The target was the protein annotated as dinitrogenase iron-molybdenum cofactor.

Target sequence: MLVVAIAVKDNLIAQHFGHCDYFKVYEVENNQIKNDYQIKNPPHQKGALPNFLYQNNINVVITGNLGEMAVNNLVNLGIEAIRGVEGQPEEIIKKYLNNTLESSNVICEEHQNHNH

Starting nanobody, numbered sequentially along the chain: QVQLVESGGGSVQAGGSLRLSCAASGNTLIVRAYGWFRQAPGKEREGVAALHRLLGRTYYADSVKGRFTVSLDNAKNTVYLQMNSLKPEDTALYYCAAEDLSKINVTLEPSDYAYWGQGTQVTVSA

Modelled complex:
Amino acid sequence: MLVVAIAVKDNLIAQHFGHCDYFKVYEVENNQIKNDYQIKNPPHQKGALPNFLYQNNINVVITGNLGEMAVNNLVNLGIEAIRGVEGQPEEIIKKYLNNTLESSNVICEEHQNHNH
Amino acid sequence: QVQLVESGGGSVQAGGSLRLSCAASGNTLIVRAYGWFRQAPGKEREGVAALHRLLGRTYYADSVKGRFTVSLDNAKNTVYLQMNSLKPEDTALYYCAAEDLSKINVTLEPSDYAYWGQGTQVTVSA
Repeated sequence: MLVVAIAVKDNLIAQHFGHCDYFKVYEVENNQIKNDYQIKNPPHQKGALPNFLYQNNINVVITGNLGEMAVNNLVNLGIEAIRGVEGQPEEIIKKYLNNTLESSNVICEEHQNHNH
Repeated sequence: QVQLVESGGGSVQAGGSLRLSCAASGNTLIVRAYGWFRQAPGKEREGVAALHRLLGRTYYADSVKGRFTVSLDNAKNTVYLQMNSLKPEDTALYYCAAEDLSKINVTLEPSDYAYWGQGTQVTVSA
């Protein structure tokens, strides 16, 4: 069983990991979603989110923006960290499972126009 | 931070089978995917197969689909490539590689892989 958490704000993937409304959690087995639920984002504490996700048995976290320190903390806890995606959680989980995620990591805010 | 050691190469006649092993050590928690690559003389290195470490999902080059199988033994941190129905064109130096967190999707592109083994030779005679 693989447990995937997607940071959500306003029904979309949150662009700020620590400022999401909740995590949408998917339990995956044999490349199929077997269950889904939500975990409320805990009260703000610096650096607390990686340990919180670990304590909730999360294996993978998907979010829009994530700093390098948070990535390193998650990875050191054995949590795969995927950043730079946009869209609805329901769409993103399917793309993750099918290896068809589209990255918004292309440099775009300063060097080129795109609508991500 | 990740070391990879391949073994299991050798010579076999066309139609035969070989199983390659890749022992991974070090900080394997940073590995998103393991891959097998090969390079024949005079050719560029090409992707053969890949496996997502957590999902167990596998990916294959069209030239090996149905003949090759990649797998992972998590307890041993060992990646395998079972090669069946071998052809002379499968002759190459085979490399194990690991992809870290720098990419979103698992690929068969050598440039996306950060850690590499030394390679093991596979020779398939007609």

Nothing here was measured: every structure and outcome was a computed prediction.

## Variant 1: binder Leu54 and Leu101

The predicted effect of changing leucine 54 to tyrosine and leucine 101 to phenylalanine was a large reduction in binding against the starting design, the first baseline. Leu54 in CDR2 had rested against the target's Leu2 and Glu80, and Leu101 in CDR3 against its Val75. The variant could not be placed reliably on the target. The rigid rings may have fitted poorly where leucines had sat, but neither change was tried alone.

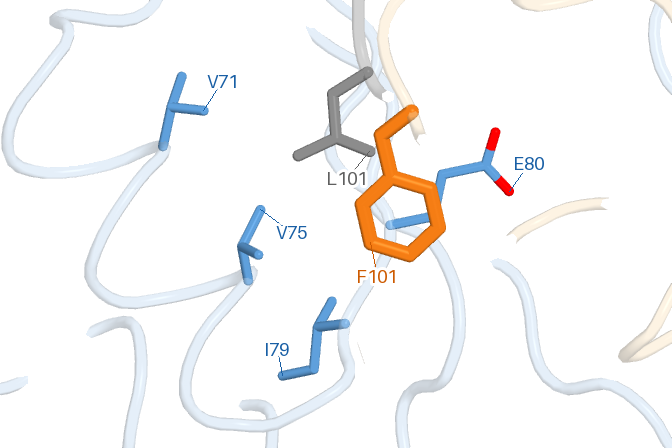
Leucine 101 to phenylalanine, with the old side chain in gray, the new one in orange, and target Val71, Val75, Ile79 and Glu80 in blue. These views use one predicted model apiece and draw its polar contacts as dashes; some don't hold up in repeat predictions, and the text doesn't count them.

## Variant 2: binder Tyr113

In the tyrosine 113 to tryptophan variant, predicted binding was weaker than in the baseline. This CDR3 tyrosine had made no consistent contact with the target, and with tryptophan the binding arrangement became uncertain. The contacts did not explain the loss, and the tyrosine stayed.

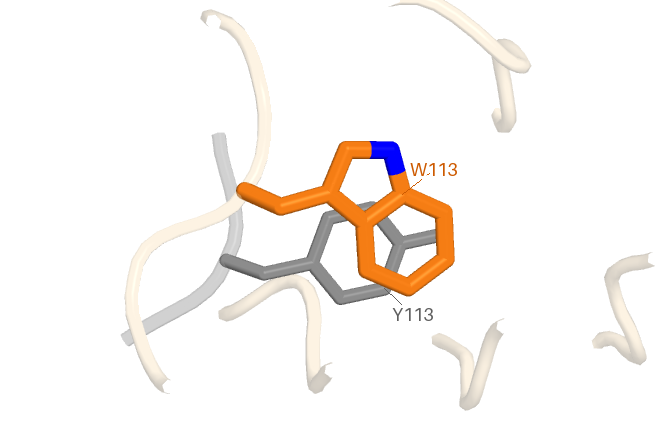
Tyrosine 113 to tryptophan, with no target residue near enough to draw.

## Variant 3: binder Glu99

With glutamate 99 changed to isoleucine, the binder was predicted to outperform the baseline. Neither side chain at this CDR3 position touched the target consistently. Elsewhere, binder Ile104 gained contact with target Glu102, while binder Asn105 stopped packing against target Leu101. Replacing a charge with a hydrophobic group may have helped indirectly, by altering how the loop sat. This variant became the baseline.

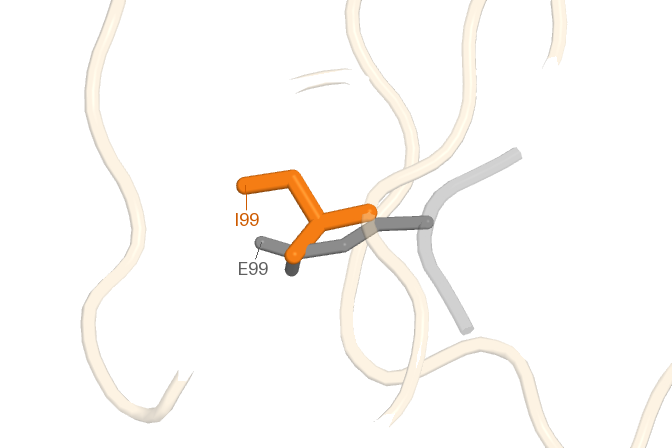
Glutamate 99 to isoleucine, with no target residue within drawing range.

## Variant 4: binder Leu54

Changing leucine 54 to glutamine gave what was predicted to be a roughly equivalent binder. The leucine had leaned on target Glu80, whereas the glutamine lay against target Leu2 and Val60, and binder Ile104 lost contact with target Glu102. This spot seemed to tolerate a flexible polar side chain, trading old contacts for new ones without a net gain. The baseline kept Leu54.

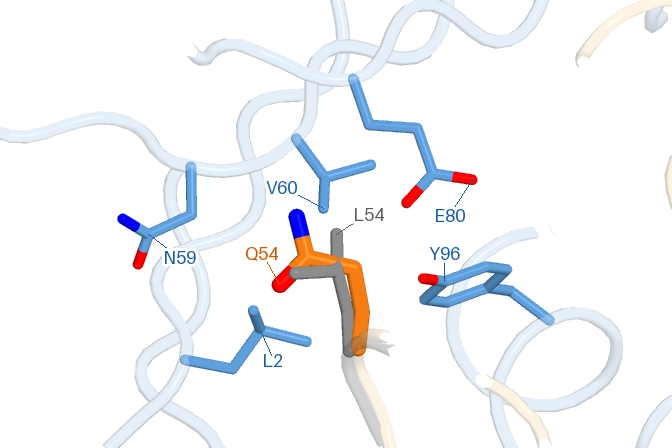
Leucine 54 to glutamine, beside target Leu2, Asn59, Val60, Glu80 and Tyr96.

## Variant 5: binder Arg32 and Leu55

The takeaway for arginine 32 to tryptophan with leucine 55 to phenylalanine was that predicted binding deteriorated sharply. Arg32 in CDR1 had packed against the target's Glu80 and Ile82, formed a salt bridge with that glutamate, and hydrogen-bonded to the backbone of target Ala81. Leu55 in CDR2 had touched target Leu2. No dependable model of the new complex emerged. Tryptophan cannot form a salt bridge, which offered a likely explanation, though the phenylalanine may also have contributed.

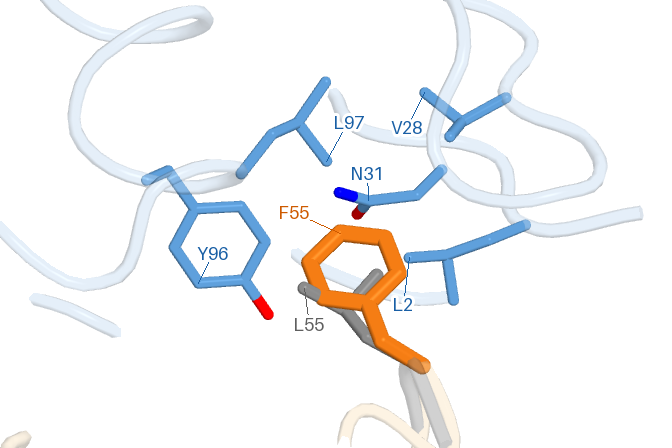
Leucine 55 to phenylalanine, with the variant laid onto the baseline's pose near target Leu2, Val28, Asn31, Tyr96 and Leu97.

## Variant 6: binder Leu55 and Ile104

The variant combining leucine 55 to valine and isoleucine 104 to leucine was predicted to associate with the target less readily than the baseline. Val55 still met target Leu2 and also touched Tyr96. In CDR3, Leu104 kept the isoleucine's contacts with target Ile82, Leu101 and Glu102 but lost Ser103. Both changes preserved hydrophobic character, so side-chain shape probably mattered at one or both positions. Neither was kept.

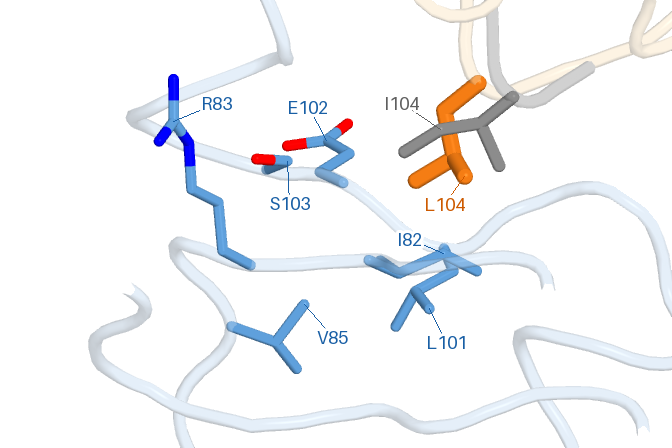
Isoleucine 104 to leucine, among target residues including Ile82, Leu101, Glu102 and Ser103.

## Variant 7: binder Arg32

Judged against the baseline, the computed effect of arginine 32 to asparagine was a reduction in binding. Asparagine only grazed target Glu80, giving up the salt bridge, the hydrogen bond to target Ala81 and the packing against target Ile82. Binder Ile104 also lost contact with target Glu102. A short, neutral amide apparently could not stand in for arginine's reach and charge.

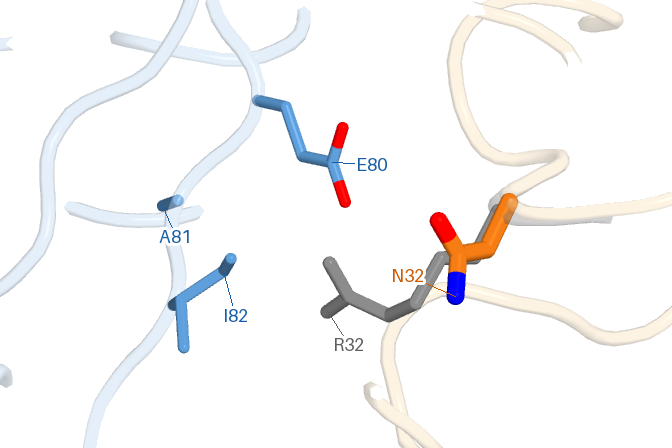
Arginine 32 to asparagine, facing target Glu80, Ala81 and Ile82.

## Variant 8: binder Asn105

In the asparagine 105 to leucine variant, the modelled hold on the target was stronger than in the baseline. The CDR3 asparagine had lain against target Asn99 and Thr100 and hydrogen-bonded to the backbone of target Leu101. Leucine gave up that bond but packed along the whole target loop segment from Asn99 to Glu102, while binder Ile104 lost its contact with Glu102.

An interface hydrogen bond largely replaces bonds to water, so broader nonpolar packing may have been worth more here. The new baseline carried Ile99 and Leu105.

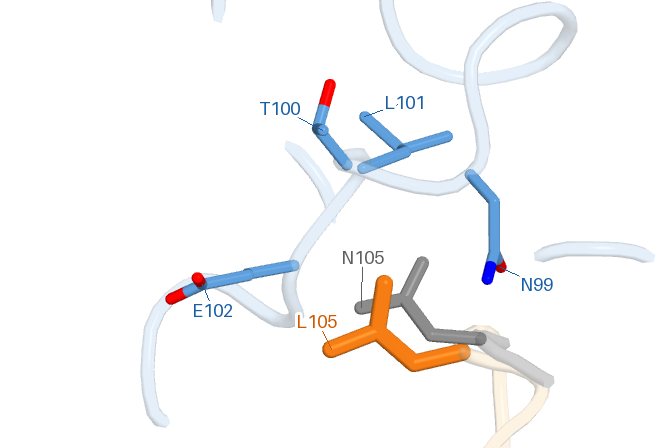
Asparagine 105 to leucine, alongside target Asn99, Thr100, Leu101 and Glu102.

## Variant 9: binder Arg57

With arginine 57 changed to aspartate, the binder was predicted to underperform the baseline by a wide margin. Arg57 in CDR2 had hydrogen-bonded to the backbone of target Leu97, near the end of a helix, and the variant had no well-defined placement. Backbone carbonyl oxygens exposed at a helix end suit a positive hydrogen-bond donor, so a short, negative side chain was plausibly a poor match.

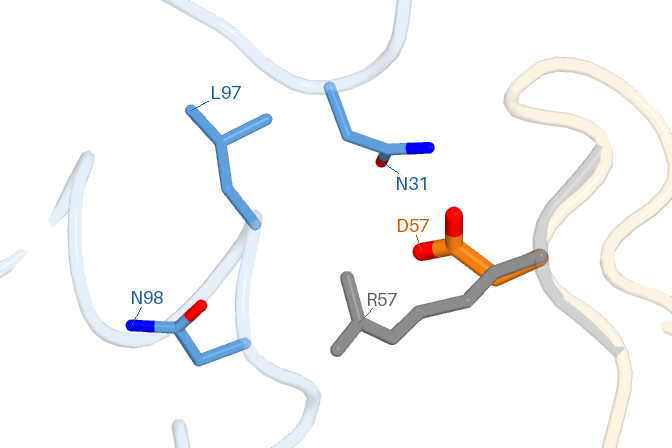
Arginine 57 to aspartate, with the variant laid onto the baseline's pose near target Asn31, Leu97 and Asn98.

## Variant 10: binder Arg32

Changing arginine 32 to valine was expected to make a far inferior binder to the baseline. The arginine had supplied the salt bridge to target Glu80 and the hydrogen bond to target Ala81, and with valine the docking became uncertain. A small hydrocarbon side chain can make neither interaction, which probably accounted for the loss.

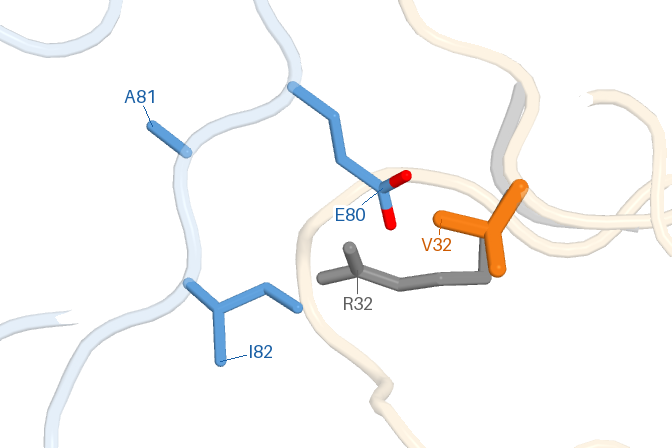
Arginine 32 to valine, opposite target Glu80, Ala81 and Ile82.

## Variant 11: binder Leu55

For leucine 55 to isoleucine, the takeaway was a steep deterioration in predicted binding. In this baseline, leucine had nestled against the target's Leu2, Tyr96 and Leu97. Isoleucine retained Leu2 and Tyr96 but no longer reached Leu97. It branches closer to the backbone than leucine, which may have spoiled the fit to this hydrophobic patch, although so modest a shift in contacts hardly explained the size of the drop.

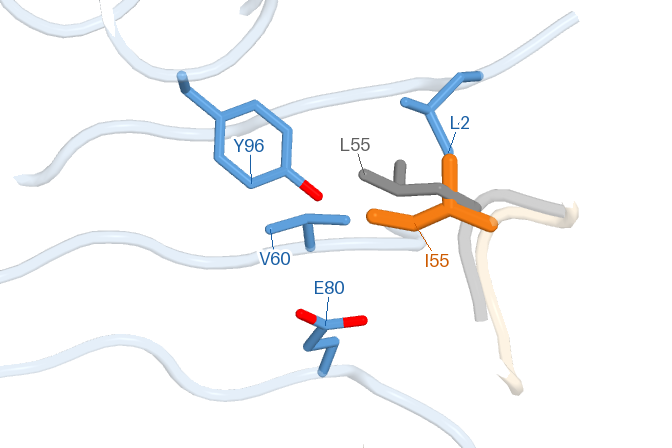
Leucine 55 to isoleucine, with the baseline binder laid onto the new pose near target Leu2, Val60, Glu80 and Tyr96.

## Variant 12: binder Arg32

The arginine 32 to aspartate variant was predicted to associate far less readily than the baseline. Where arginine had engaged target Glu80 and the Ala81 backbone, the model offered no trustworthy arrangement for aspartate. Besides removing those interactions, the change would have brought a negative charge near the glutamate, possibly adding repulsion.

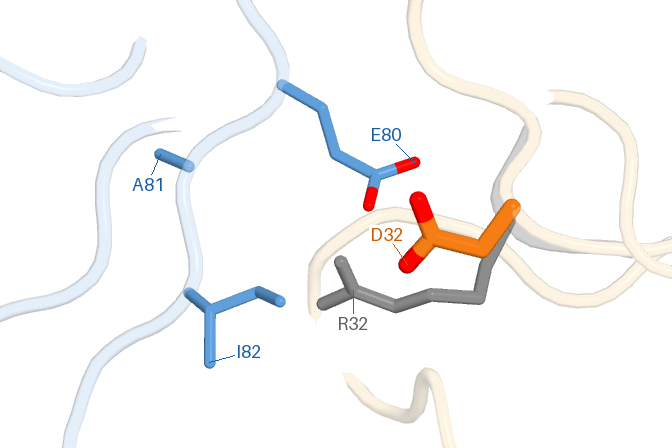
Arginine 32 to aspartate, with the variant laid onto the baseline's pose by target Glu80, Ala81 and Ile82.

## Variant 13: binder Ile104 and Leu105

The predicted effect of isoleucine 104 to tyrosine with leucine 105 to isoleucine was a large reduction in binding against the baseline. Ile104 had sat against target Ile82 and Leu101, and Leu105 along target Asn99 to Glu102. The new contacts could not be established with confidence. A bulky ring or altered branching might each have disturbed this packing, and their effects could not be separated.

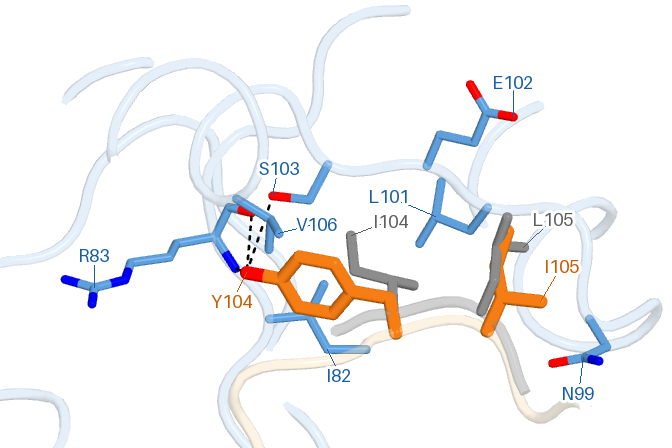
Isoleucine 104 to tyrosine and leucine 105 to isoleucine, near target residues including Ile82, Asn99, Leu101 and Glu102.

## Variant 14: binder Ile104

In the isoleucine 104 to tryptophan variant, computed binding was far weaker than in the baseline. Isoleucine's fit against target Ile82 and Leu101 gave way to an uncertain complex. As a lone change, this suggested more directly that the site lacked room for a large aromatic group, consistent with the preceding tyrosine variant.

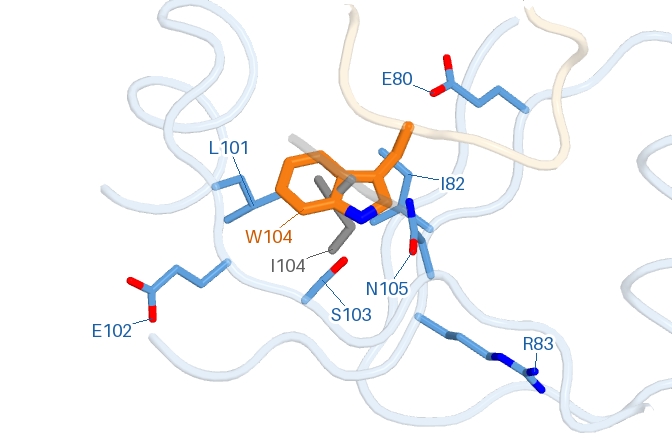
Isoleucine 104 to tryptophan, near target residues including Ile82, Arg83, Leu101 and Ser103.

## Variant 15: binder Leu29 and Leu55

With leucine 29 changed to tyrosine and leucine 55 to isoleucine, the binder was predicted to fall far short of the baseline. Leu29 in CDR1 had touched target Val75 and Gly78, but tyrosine kept only Gly78. Ile55 retained target Tyr96 and Leu97 and lost Leu2. Since the isoleucine alone had already caused a large drop, the tyrosine's own effect remained unknown.

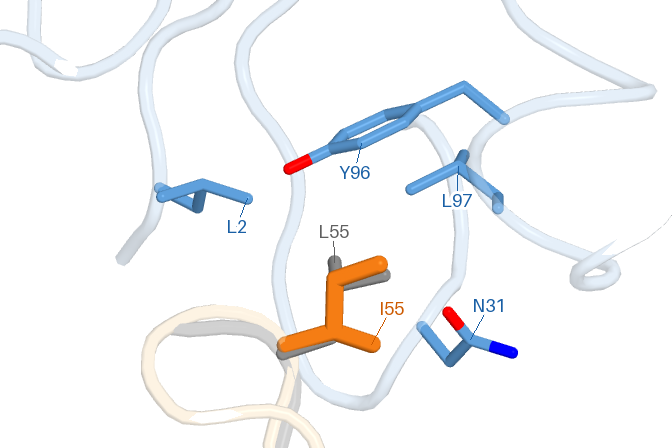
Leucine 55 to isoleucine, beside target Leu2, Asn31, Tyr96 and Leu97.

## Variant 16: binder His52 and Lys103

Changing histidine 52 to arginine and lysine 103 to glutamine gave a binder predicted to be superior to the baseline. Arg52 in CDR2 preserved the histidine's packing against target Tyr96 and added a salt bridge to target Glu80. Position 103 in CDR3 had no consistent target contact before or after. Binder Ile104 regained target Glu102, binder Leu55 lost target Tyr96, and binder Arg32 stopped packing against Glu80 while keeping its salt bridge.

The added charge pair was the likeliest source of the gain, but neither change was tested alone. Both were kept.

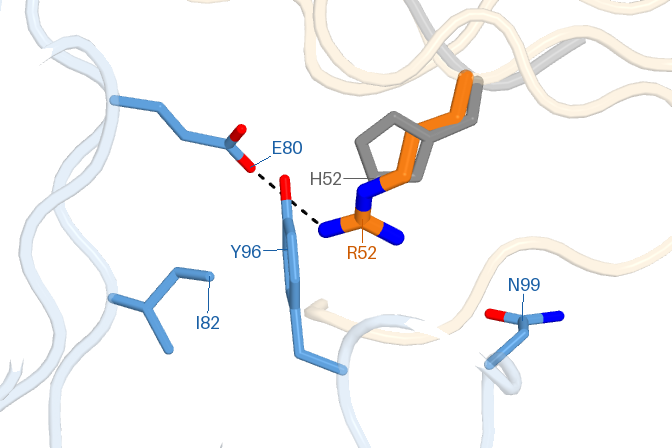
Histidine 52 to arginine, with target Glu80, Ile82, Tyr96 and Asn99.

## The final design

Variant 16 was the best overall, carrying glutamate 99 to isoleucine, asparagine 105 to leucine, histidine 52 to arginine and lysine 103 to glutamine. It was predicted to bind far better than the starting design, and its interface was modelled with confidence.

Final sequence: QVQLVESGGGSVQAGGSLRLSCAASGNTLIVRAYGWFRQAPGKEREGVAALRRLLGRTYYADSVKGRFTVSLDNAKNTVYLQMNSLKPEDTALYYCAAIDLSQILVTLEPSDYAYWGQGTQVTVSA

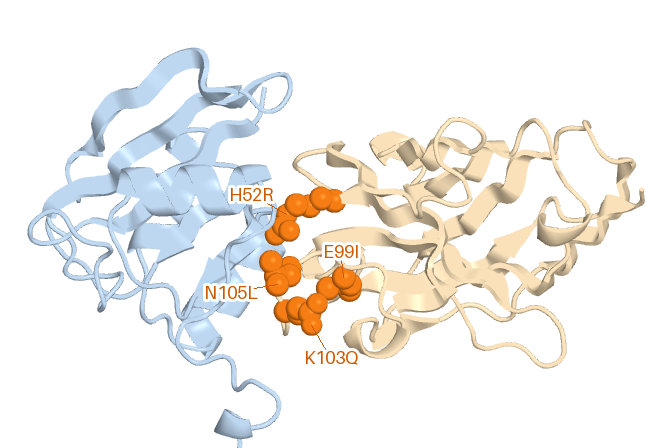
The whole final complex, with the target in pale blue, the binder in pale orange, and side chains that differ from the start as orange spheres.

## What the target wanted from a binder

The predictions favored long, positive side chains at binder positions 32, 52 and 57. Arg32 and Arg52 both paired with target Glu80, while Arg32 and Arg57 hydrogen-bonded to the target backbone at Ala81 and Leu97, respectively.

They also favored aliphatic side chains of particular shapes: leucine at binder position 55 against target Leu2 and Leu97, isoleucine at 104 against target Ile82 and Leu101, and leucine at 105 along the target loop from Asn99. Binder Ile99 helped without steady contact, and position 54 accepted leucine or glutamine. Binder Leu29 met target Val75, and binder Tyr59 and the Val106 backbone met target Asn99, though none of these was tested alone.

The changes to avoid in the binder, by these predictions, were replacing Arg32, putting aspartate at 57, swapping Leu55 for isoleucine, and placing tryptophan at 104 or 113. Every variant that introduced an aromatic residue fared worse, although most of them also carried a second change.